# Exploring a minibinder's interface with archaeal CheY

The target was the archaeal chemotaxis protein CheY.

Target sequence: MVNKIMIVDDDPSINYTIKKGIEGLDSNYKIITVESGKKCLDFLEKNQIPDLIILDIMMPELSGWETFQKIREKLTSDKLPIIFLTARKDQVAEKAGGFLGEDYIEKPIKIEELLERIERVLDRTQQKP

Starting binder sequence: MERLRRAYERFREVMSRRFVEFQSDAEARVRSPEERRRLERIIIAFLRAMEALDEAFEELLRQ

Folding the sequences together gives this model.
């Protein structure tokens, strides 16, 4: 079974690097890239729900915090795990992000470590039969 | 305006510390998924308010 991971980041080089890195390490992952919170929400409205979202905080127009809030409102369930991956180094954001999401990861991160974090969250949230 | 920047940074640090204390207390008191959602909204509201203040302050210094 292929795990679909959506990365939401307005920097296309970050999106490309993560997509190629993870798909190159493990063919059981498919990375869907979107460049804004609004496009992320558009995908969800069309019932294209990933297994996990990696969400940047510092995006123009719709911040990652607001995007997270809208995702939770739209799905009404916290079953969709969200990992924050951002350059923002801020203790209040880190504490809040750890409560809001499944993980808060500071850029830069090695692709191998990012994959391990994703696997840990999926194992924890997809509850074994 | 170095003095103004330092004053804002001190204010920002105090606000952040107080909110972290509030969040820790509130987390301990959450008893249901509905209550968790309400706390999430408060946390997000605070984070967005801080972003707006930071942006307004940087605009002030640019002038």
């Amino acid at each position: 079974m292929v795990n679909k991971i959506m990365i939401v980041d307005d920097d296309p080089s970050i999106n490309y690097t993560i997509k190629k890195g993870i798909e190159g390490l493990d063919s059981n992952y498919k990375i869907i890239t979107v460049e804004s919170g609004k496009k992320c929400l558009d995908f969800l409205e069309k019932n294209q729900i990933p297994d996990l979202i990696i969400l940047d905080i510092m995006m123009p127009e719709l911040s990652g915090w607001e995007t997270f809030q809208k995702i939770r409102e739209k799905l009404t369930s916290d079953k969709l795990p969200i990992i924050f991956l951002t350059a923002r180094k801020d203790q209040v954001a880190e504490k809040a992000g750890g409560f809001l999401g499944e993980d808060y990861i500071e850029k830069p991160i090695k692709i191998e470590e990012l994959l391990e974090r994703i696997e840990r969250v999926l194992d924890r949230t997809q509850q074994k039969p | 305006m170095e003095r103004l920047r330092r004053a804002y940074e001190r204010f920002r640090e105090v606000m952040s510390r107080r909110f972290v204390e509030f969040q820790s207390d509130a987390e301990a008191r959450v008893r249901s998924p509905e209550e968790r959602r309400r706390l999430e909204r408060i946390i997000i509201a605070f984070l967005r308010a801080m972003e707006a203040l930071d942006e307004a302050f940087e605009e002030l210094l640019r002038q």

All structures and binding changes described here came from a computational model, and none was measured.

## Step 1: Leu39Tyr + Glu51Ser

Both substitutions fell in the binder's second helix, where Leu39 rested against target Phe99 and Glu51 only grazed target Ser63, Trp65 and Arg88. Predicted affinity decreased, so the starting design remained the parent sequence. The model could not place the variant reliably, leaving its contacts unknown. Tyrosine may have been too bulky beside Phe99, but the loss of the glutamate's charge could also have mattered.

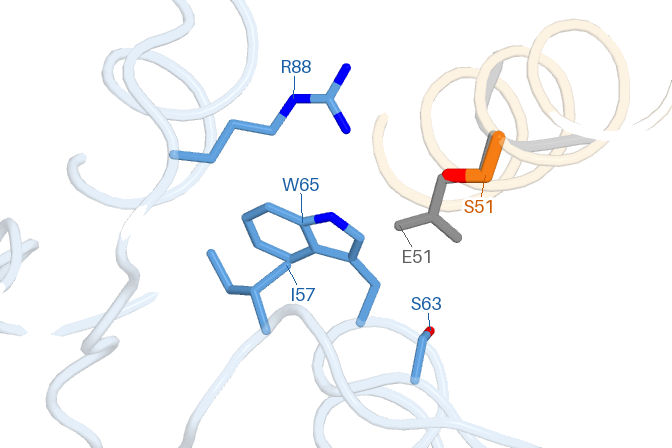
Glu51Ser, with the old side chain in gray, the new one in orange, and target Ile57, Ser63, Trp65 and Arg88 in blue. The close-ups each come from a single predicted structure, whose polar contacts are dashed; a bond that most other predictions lack is treated as absent in the text.

## Step 2: Arg36Gln + Glu40Ser

Arg36, in the second helix, lay against target Phe99 and hydrogen-bonded to its backbone. One turn along, binder Glu40 touched target Phe99 and Leu100. Predicted binding was reduced, and the pair was dropped. No dependable bound structure emerged. Both replacements were shorter, so they may have fallen short of the surface that the original side chains covered.

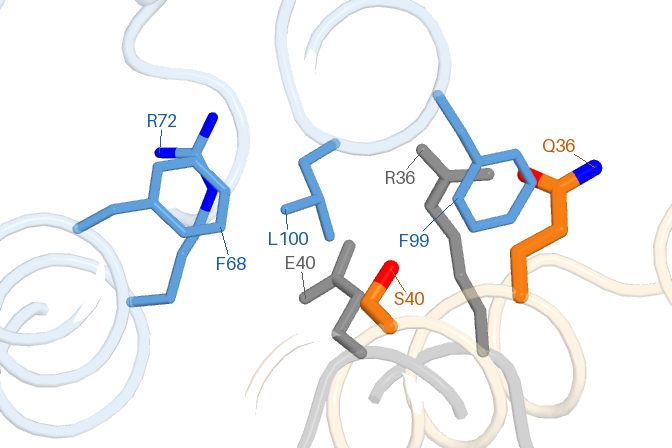
Arg36Gln + Glu40Ser beside target Phe68, Arg72, Phe99 and Leu100.

## Step 3: Ser16Met + Arg37Asp

Ser16, in the binder's first helix, sat against target Val92, while Arg37, in the second, had no consistent partner on the target. Predicted affinity decreased sharply, and the parent sequence was kept. The variant's position was uncertain. Methionine might have crowded a space suited to serine, or aspartate, a poor helix former, might have unsettled the second helix.

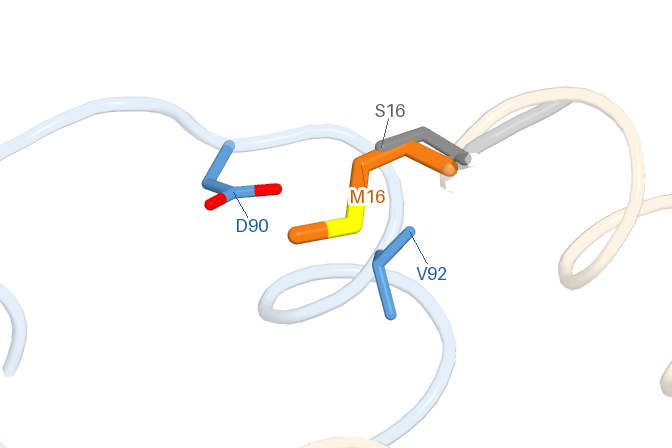
Ser16Met with target Asp90 and Val92.

## Step 4: Arg37Trp + Glu40Ile

Two charged residues in the second helix became hydrophobic. Arg37 had made no lasting contact, whereas Glu40 had leaned on target Phe99 and Leu100. The pair reduced predicted binding and was discarded. Without a trustworthy model of the complex, the cause stayed unclear, but adding nonpolar bulk near a nonpolar patch was evidently not enough.

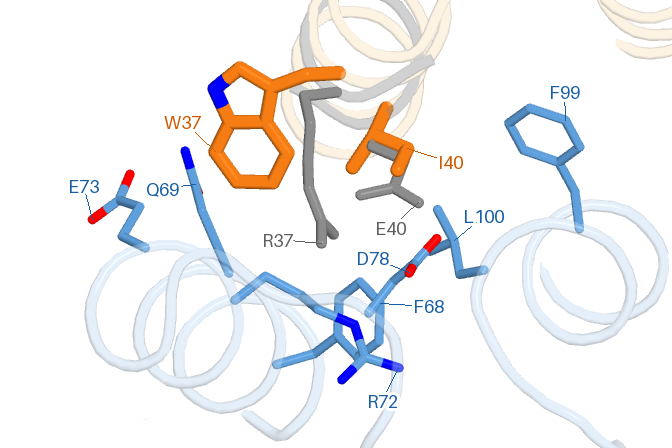
Arg37Trp + Glu40Ile among target residues including Phe68, Arg72, Phe99 and Leu100.

## Step 5: Val20Ile + Glu51Asp

Val20, in the first helix, touched target Val92 and Lys95. Glu51, in the second, had only glancing contact with target Ser63, Trp65 and Arg88. Predicted affinity increased, and this variant became the parent sequence.

Ile20 kept the valine's partners and also reached target Gln91, while Asp51 formed a salt bridge with Arg88. Isoleucine's extra carbon probably filled out the contact surface, and the shorter aspartate may have held its charge at a better distance from the arginine. Because the substitutions came together, neither could be credited alone.

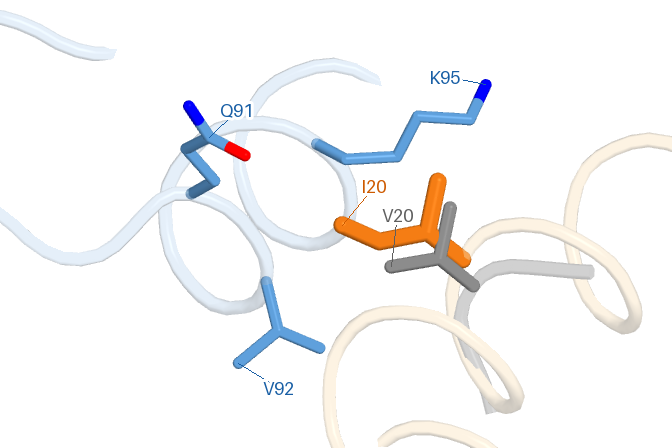
Val20Ile with target Gln91, Val92 and Lys95.

## Step 6: Ile43Val

Ile43, in the middle of the second helix, nestled against target Ala96, Phe99 and Leu100. Trimming it by one carbon left predicted binding essentially unchanged, and the parent sequence kept its isoleucine. Val43 reached the same target residues, which suggested that either of these branched, nonpolar side chains could cover the patch.

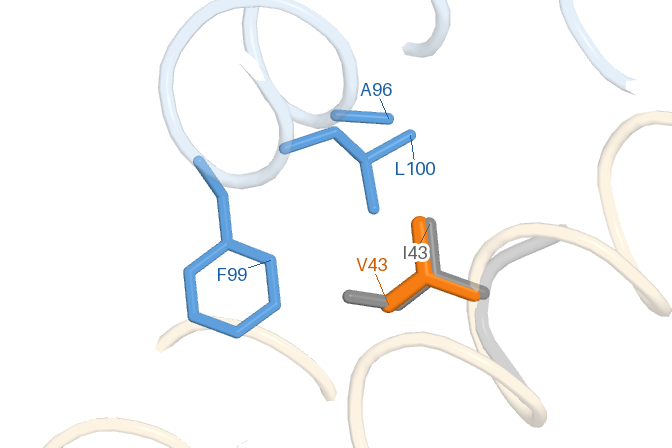
Ile43Val with target Ala96, Phe99 and Leu100.

## Step 7: Ser16Val + Glu27Ile

In the first helix, Ser16 touched target Val92, and Glu27 lay against target Phe99 while forming a salt bridge with target Lys95. With both made nonpolar, predicted affinity decreased, and the variant was set aside. Its contacts could not be assigned reliably. Isoleucine had no charge to pair with Lys95, a plausible cost, although valine may also have fitted poorly at position 16.

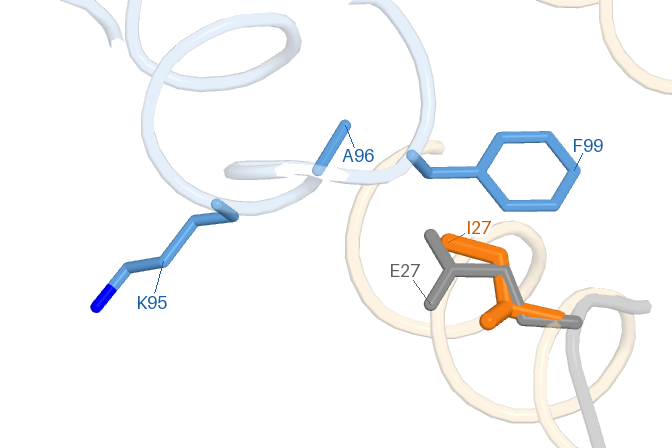
Glu27Ile near target Lys95, Ala96 and Phe99.

## Step 8: Ile20Phe + Leu47Asp

Binder Ile20 contacted target Gln91, Val92 and Lys95, and Leu47, in the second helix, sat against target Trp65 and Ala96. Predicted binding was greatly reduced, so neither substitution was kept. The model found no convincing bound arrangement. Burying an aspartate against nonpolar residues would strip water from its charge with little in return, a likely penalty. The large ring at position 20 could have added to it.

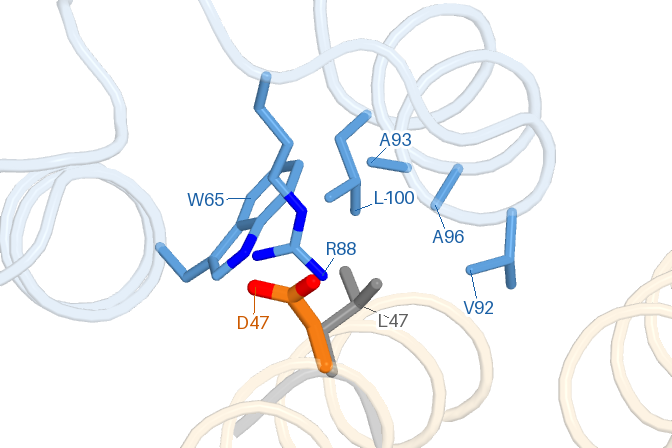
Leu47Asp, with the variant superimposed on the parent's pose, near target Trp65, Val92, Ala93 and Ala96.

## Step 9: Arg36Ile + Leu39Met

Both second-helix residues touched target Phe99, and Arg36 also donated a hydrogen bond to its backbone. The result was a decrease in predicted affinity, and the parent sequence stood. Where the variant would sit was unresolved. An isoleucine side chain could not supply that hydrogen bond, which offered one explanation, but the methionine's effect could not be separated out.

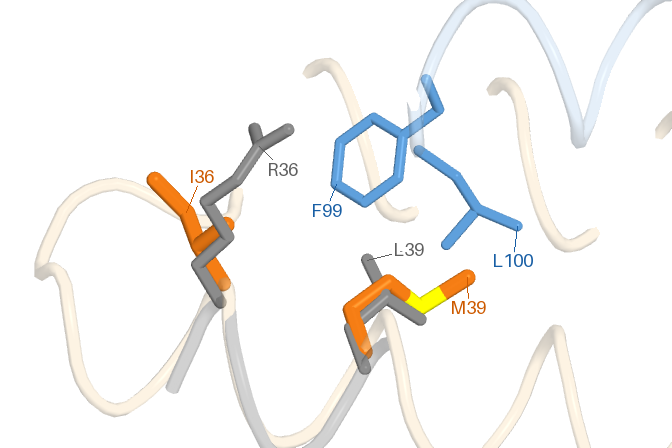
Arg36Ile + Leu39Met beside target Phe99 and Leu100.

## Step 10: Leu47Met

This substitution replaced the second-helix leucine that met target Trp65 and Ala96. Predicted binding improved, and Met47 entered the parent sequence.

Methionine preserved those contacts and extended to target Val92 and Ala93. One turn away, binder Asp51 gained a hydrogen bond to Trp65. As the only change, Leu47Met accounted for the gain. Its longer, unbranched side chain probably followed the target's surface more closely than leucine had, while keeping the site nonpolar.

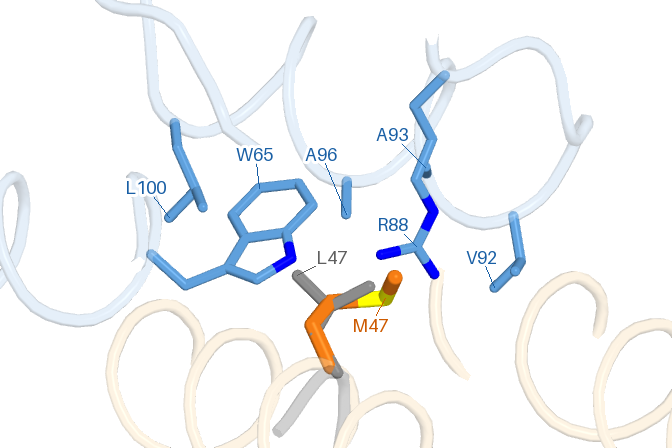
Leu47Met among target residues including Trp65, Val92, Ala93 and Ala96.

## Step 11: Arg36Val + Asp51Trp

These positions lay at opposite ends of the second helix's binding face. Arg36 touched and hydrogen-bonded to target Phe99, while Asp51 had a hydrogen bond to target Trp65 and a salt bridge to target Arg88. Predicted affinity decreased steeply, and the pair was rejected.

Val36 scarcely reached Phe99. Trp51 spread over target Ile57, Met58, Trp65 and Arg88, and binder Asp54 picked up a salt bridge to Arg88. These additions apparently could not make up for the interactions lost at both ends.

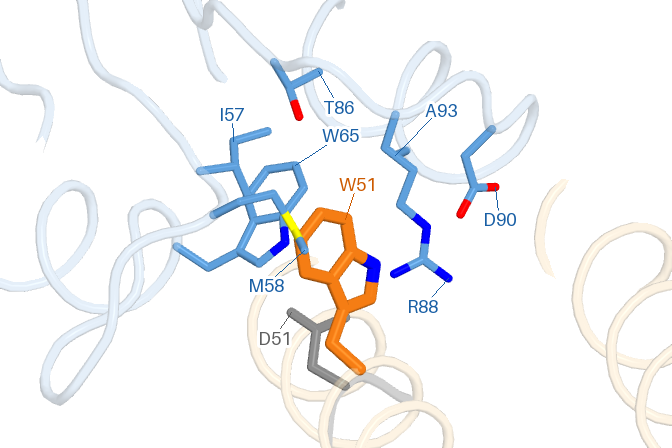
Asp51Trp among target residues including Ile57, Met58, Trp65 and Arg88.

## Step 12: Ile20Val + Arg36Ala

Binder Ile20, which touched target Gln91, Val92 and Lys95, reverted to valine, and Arg36, a partner of target Phe99, was cut back to alanine. A large reduction in predicted binding followed, leaving the parent sequence in place.

Val20 no longer reached Gln91, and Ala36 merely brushed Phe99, without the backbone hydrogen bond. Binder Glu40 gained a salt bridge to target Arg72, but the losses on the two helices seemed to outweigh it.

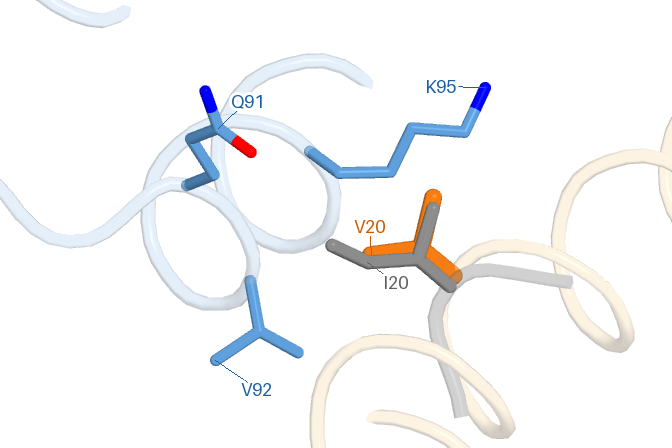
Ile20Val with target Gln91, Val92 and Lys95.

## Step 13: Ser24Gln + Ile43Arg

Ser24, in the first helix, hydrogen-bonded to target Lys95, and binder Ile43 covered target Ala96, Phe99 and Leu100. Predicted binding was strongly reduced, and the variant went no further. It could not be positioned with any certainty. A long, charged arginine was probably a poor match for that hydrophobic patch, though glutamine might also have disturbed the bond to Lys95.

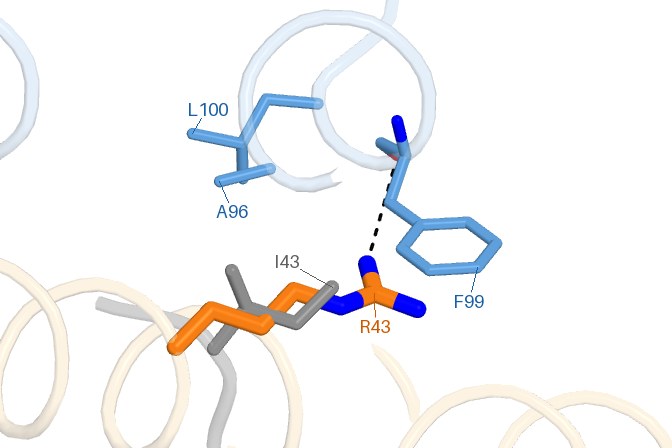
Ile43Arg with target Ala96, Phe99 and Leu100.

## Step 14: Arg48His + Met50Leu

In the second helix, Arg48 lay along target Glu66, formed a salt bridge with it and hydrogen-bonded to target Gln69. Binder Met50 touched target Val92. Predicted affinity stayed about the same, so the parent sequence was retained.

His48 rested against target Trp65 and Glu66 without the arginine's polar bonds, and Leu50 only skimmed Val92. The new contact with Trp65 may have offset the losses, or those bonds may have been worth little to begin with.

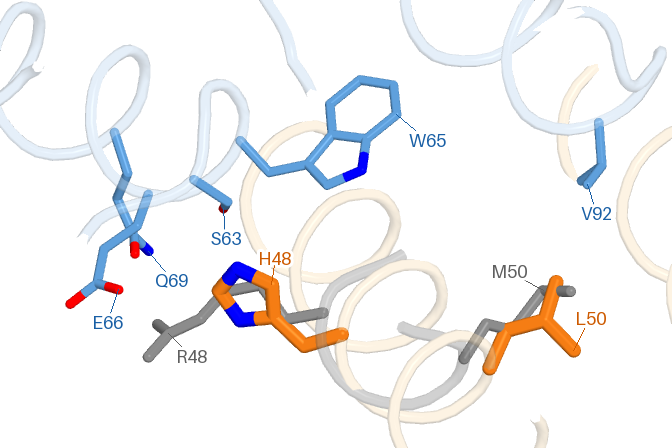
Arg48His + Met50Leu with target Ser63, Trp65, Glu66, Gln69 and Val92.

## Step 15: Arg48Val + Met50Leu

Binder Arg48, the partner of target Glu66 and Gln69, now became valine, and Met50, beside target Val92, again became leucine. Predicted affinity increased, and both substitutions joined the parent sequence.

The contacts did not explain the gain, since Val48 only grazed target Trp65 and Glu66, and Leu50 hardly met target Arg88 and Val92. Comparison with step 14 did show that valine was favored over histidine at position 48 when Leu50 was present. The leucine's own contribution remained unknown.

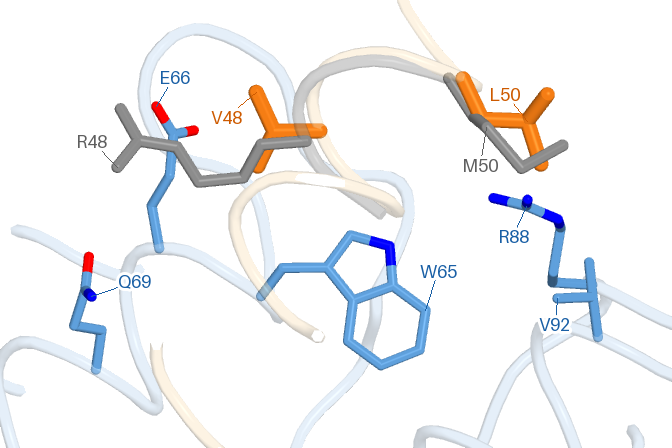
Arg48Val + Met50Leu with target Trp65, Glu66, Gln69, Arg88 and Val92.

## Step 16: Ser24Phe + Glu27Tyr

Both first-helix residues engaged target Lys95, Ser24 through a hydrogen bond and Glu27 through a salt bridge. Glu27 also touched target Phe99. The aromatic pair reduced predicted binding and was not adopted.

Tyr27 still met Phe99, but Phe24 found no stable partner. Binder Gln23 also lost its contact with Lys95, including a hydrogen bond to that residue's backbone. Dismantling the polar cluster around the lysine was the likely cost.

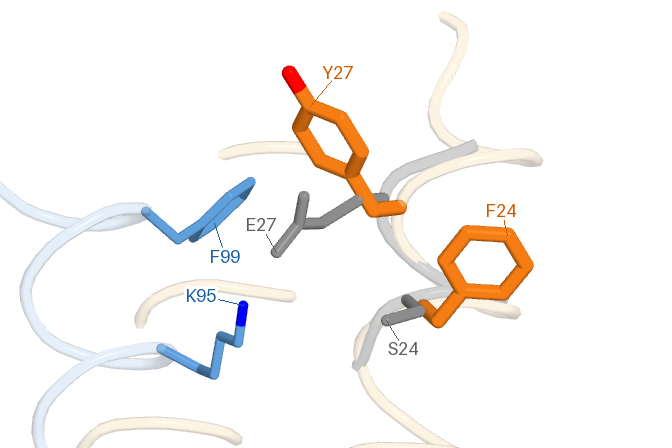
Ser24Phe + Glu27Tyr beside target Lys95 and Phe99.

## Step 17: Arg41Leu + Ile43Tyr

On the second helix, Arg41 made only faint contact with target Gln69, while Ile43 fitted against target Ala96, Phe99 and Leu100. Predicted affinity decreased greatly, and the parent sequence was kept.

Leu41 stayed at the fringe of Gln69. Tyr43 touched target Lys95, Ala96 and Phe99 but not Leu100. Although binder Phe46 gained contact with target Val92, binder Gln23 lost its hold on Lys95, and Glu27 lost its salt bridge. The tyrosine ring may have crowded that cluster, though it was not tested alone.

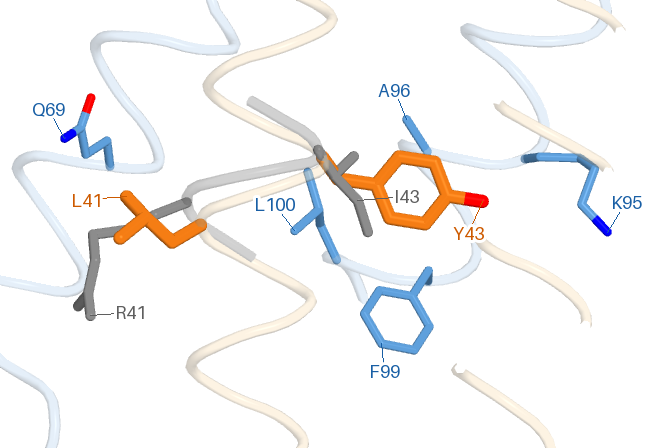
Arg41Leu + Ile43Tyr with target Gln69, Lys95, Ala96, Phe99 and Leu100.

## The final design

The best design was the one from step 15, carrying Val20Ile + Leu47Met + Arg48Val + Met50Leu + Glu51Asp. Its predicted binding was greatly improved over the start, and its interface was modelled with confidence.

Final binder sequence: MERLRRAYERFREVMSRRFIEFQSDAEARVRSPEERRRLERIIIAFMVALDALDEAFEELLRQ

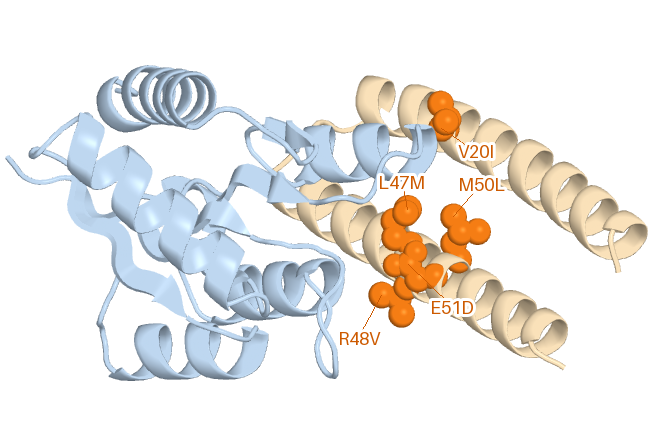
The final complex, with the target in pale blue, the binder in pale orange and the side chains that differ from the start as orange spheres.

## What this target wanted from a binder

The predictions favored a core of medium-sized nonpolar side chains facing the target helix that ran from Gln91 to Leu100. Methionine was preferred to leucine at binder position 47, isoleucine or valine suited position 43, and isoleucine at 20 belonged to a favorable pair. Binder Phe19, Leu39 and Ile44 extended this surface, with Ile44 also reaching target Trp65 and Phe68.

Around that core, the model favored polar residues with specific partners: binder Arg36 at the backbone of target Phe99, binder Gln23, Ser24 and Glu27 around target Lys95, and binder Asp51 at target Trp65 and Arg88. Every variant that replaced binder Ser16, Arg36 or Glu40 had reduced predicted binding, although each carried a second substitution. The salt bridge from binder Arg48 to target Glu66, by contrast, was dispensable.

The predictions argued against charges at core positions 43 and 47, and against aromatic replacements at binder positions 20, 24, 27, 39, 43 and 51, though these lessons also came from paired substitutions. Overall, they favored modest adjustments of side-chain length and shape that kept the core nonpolar and its main polar anchors in place.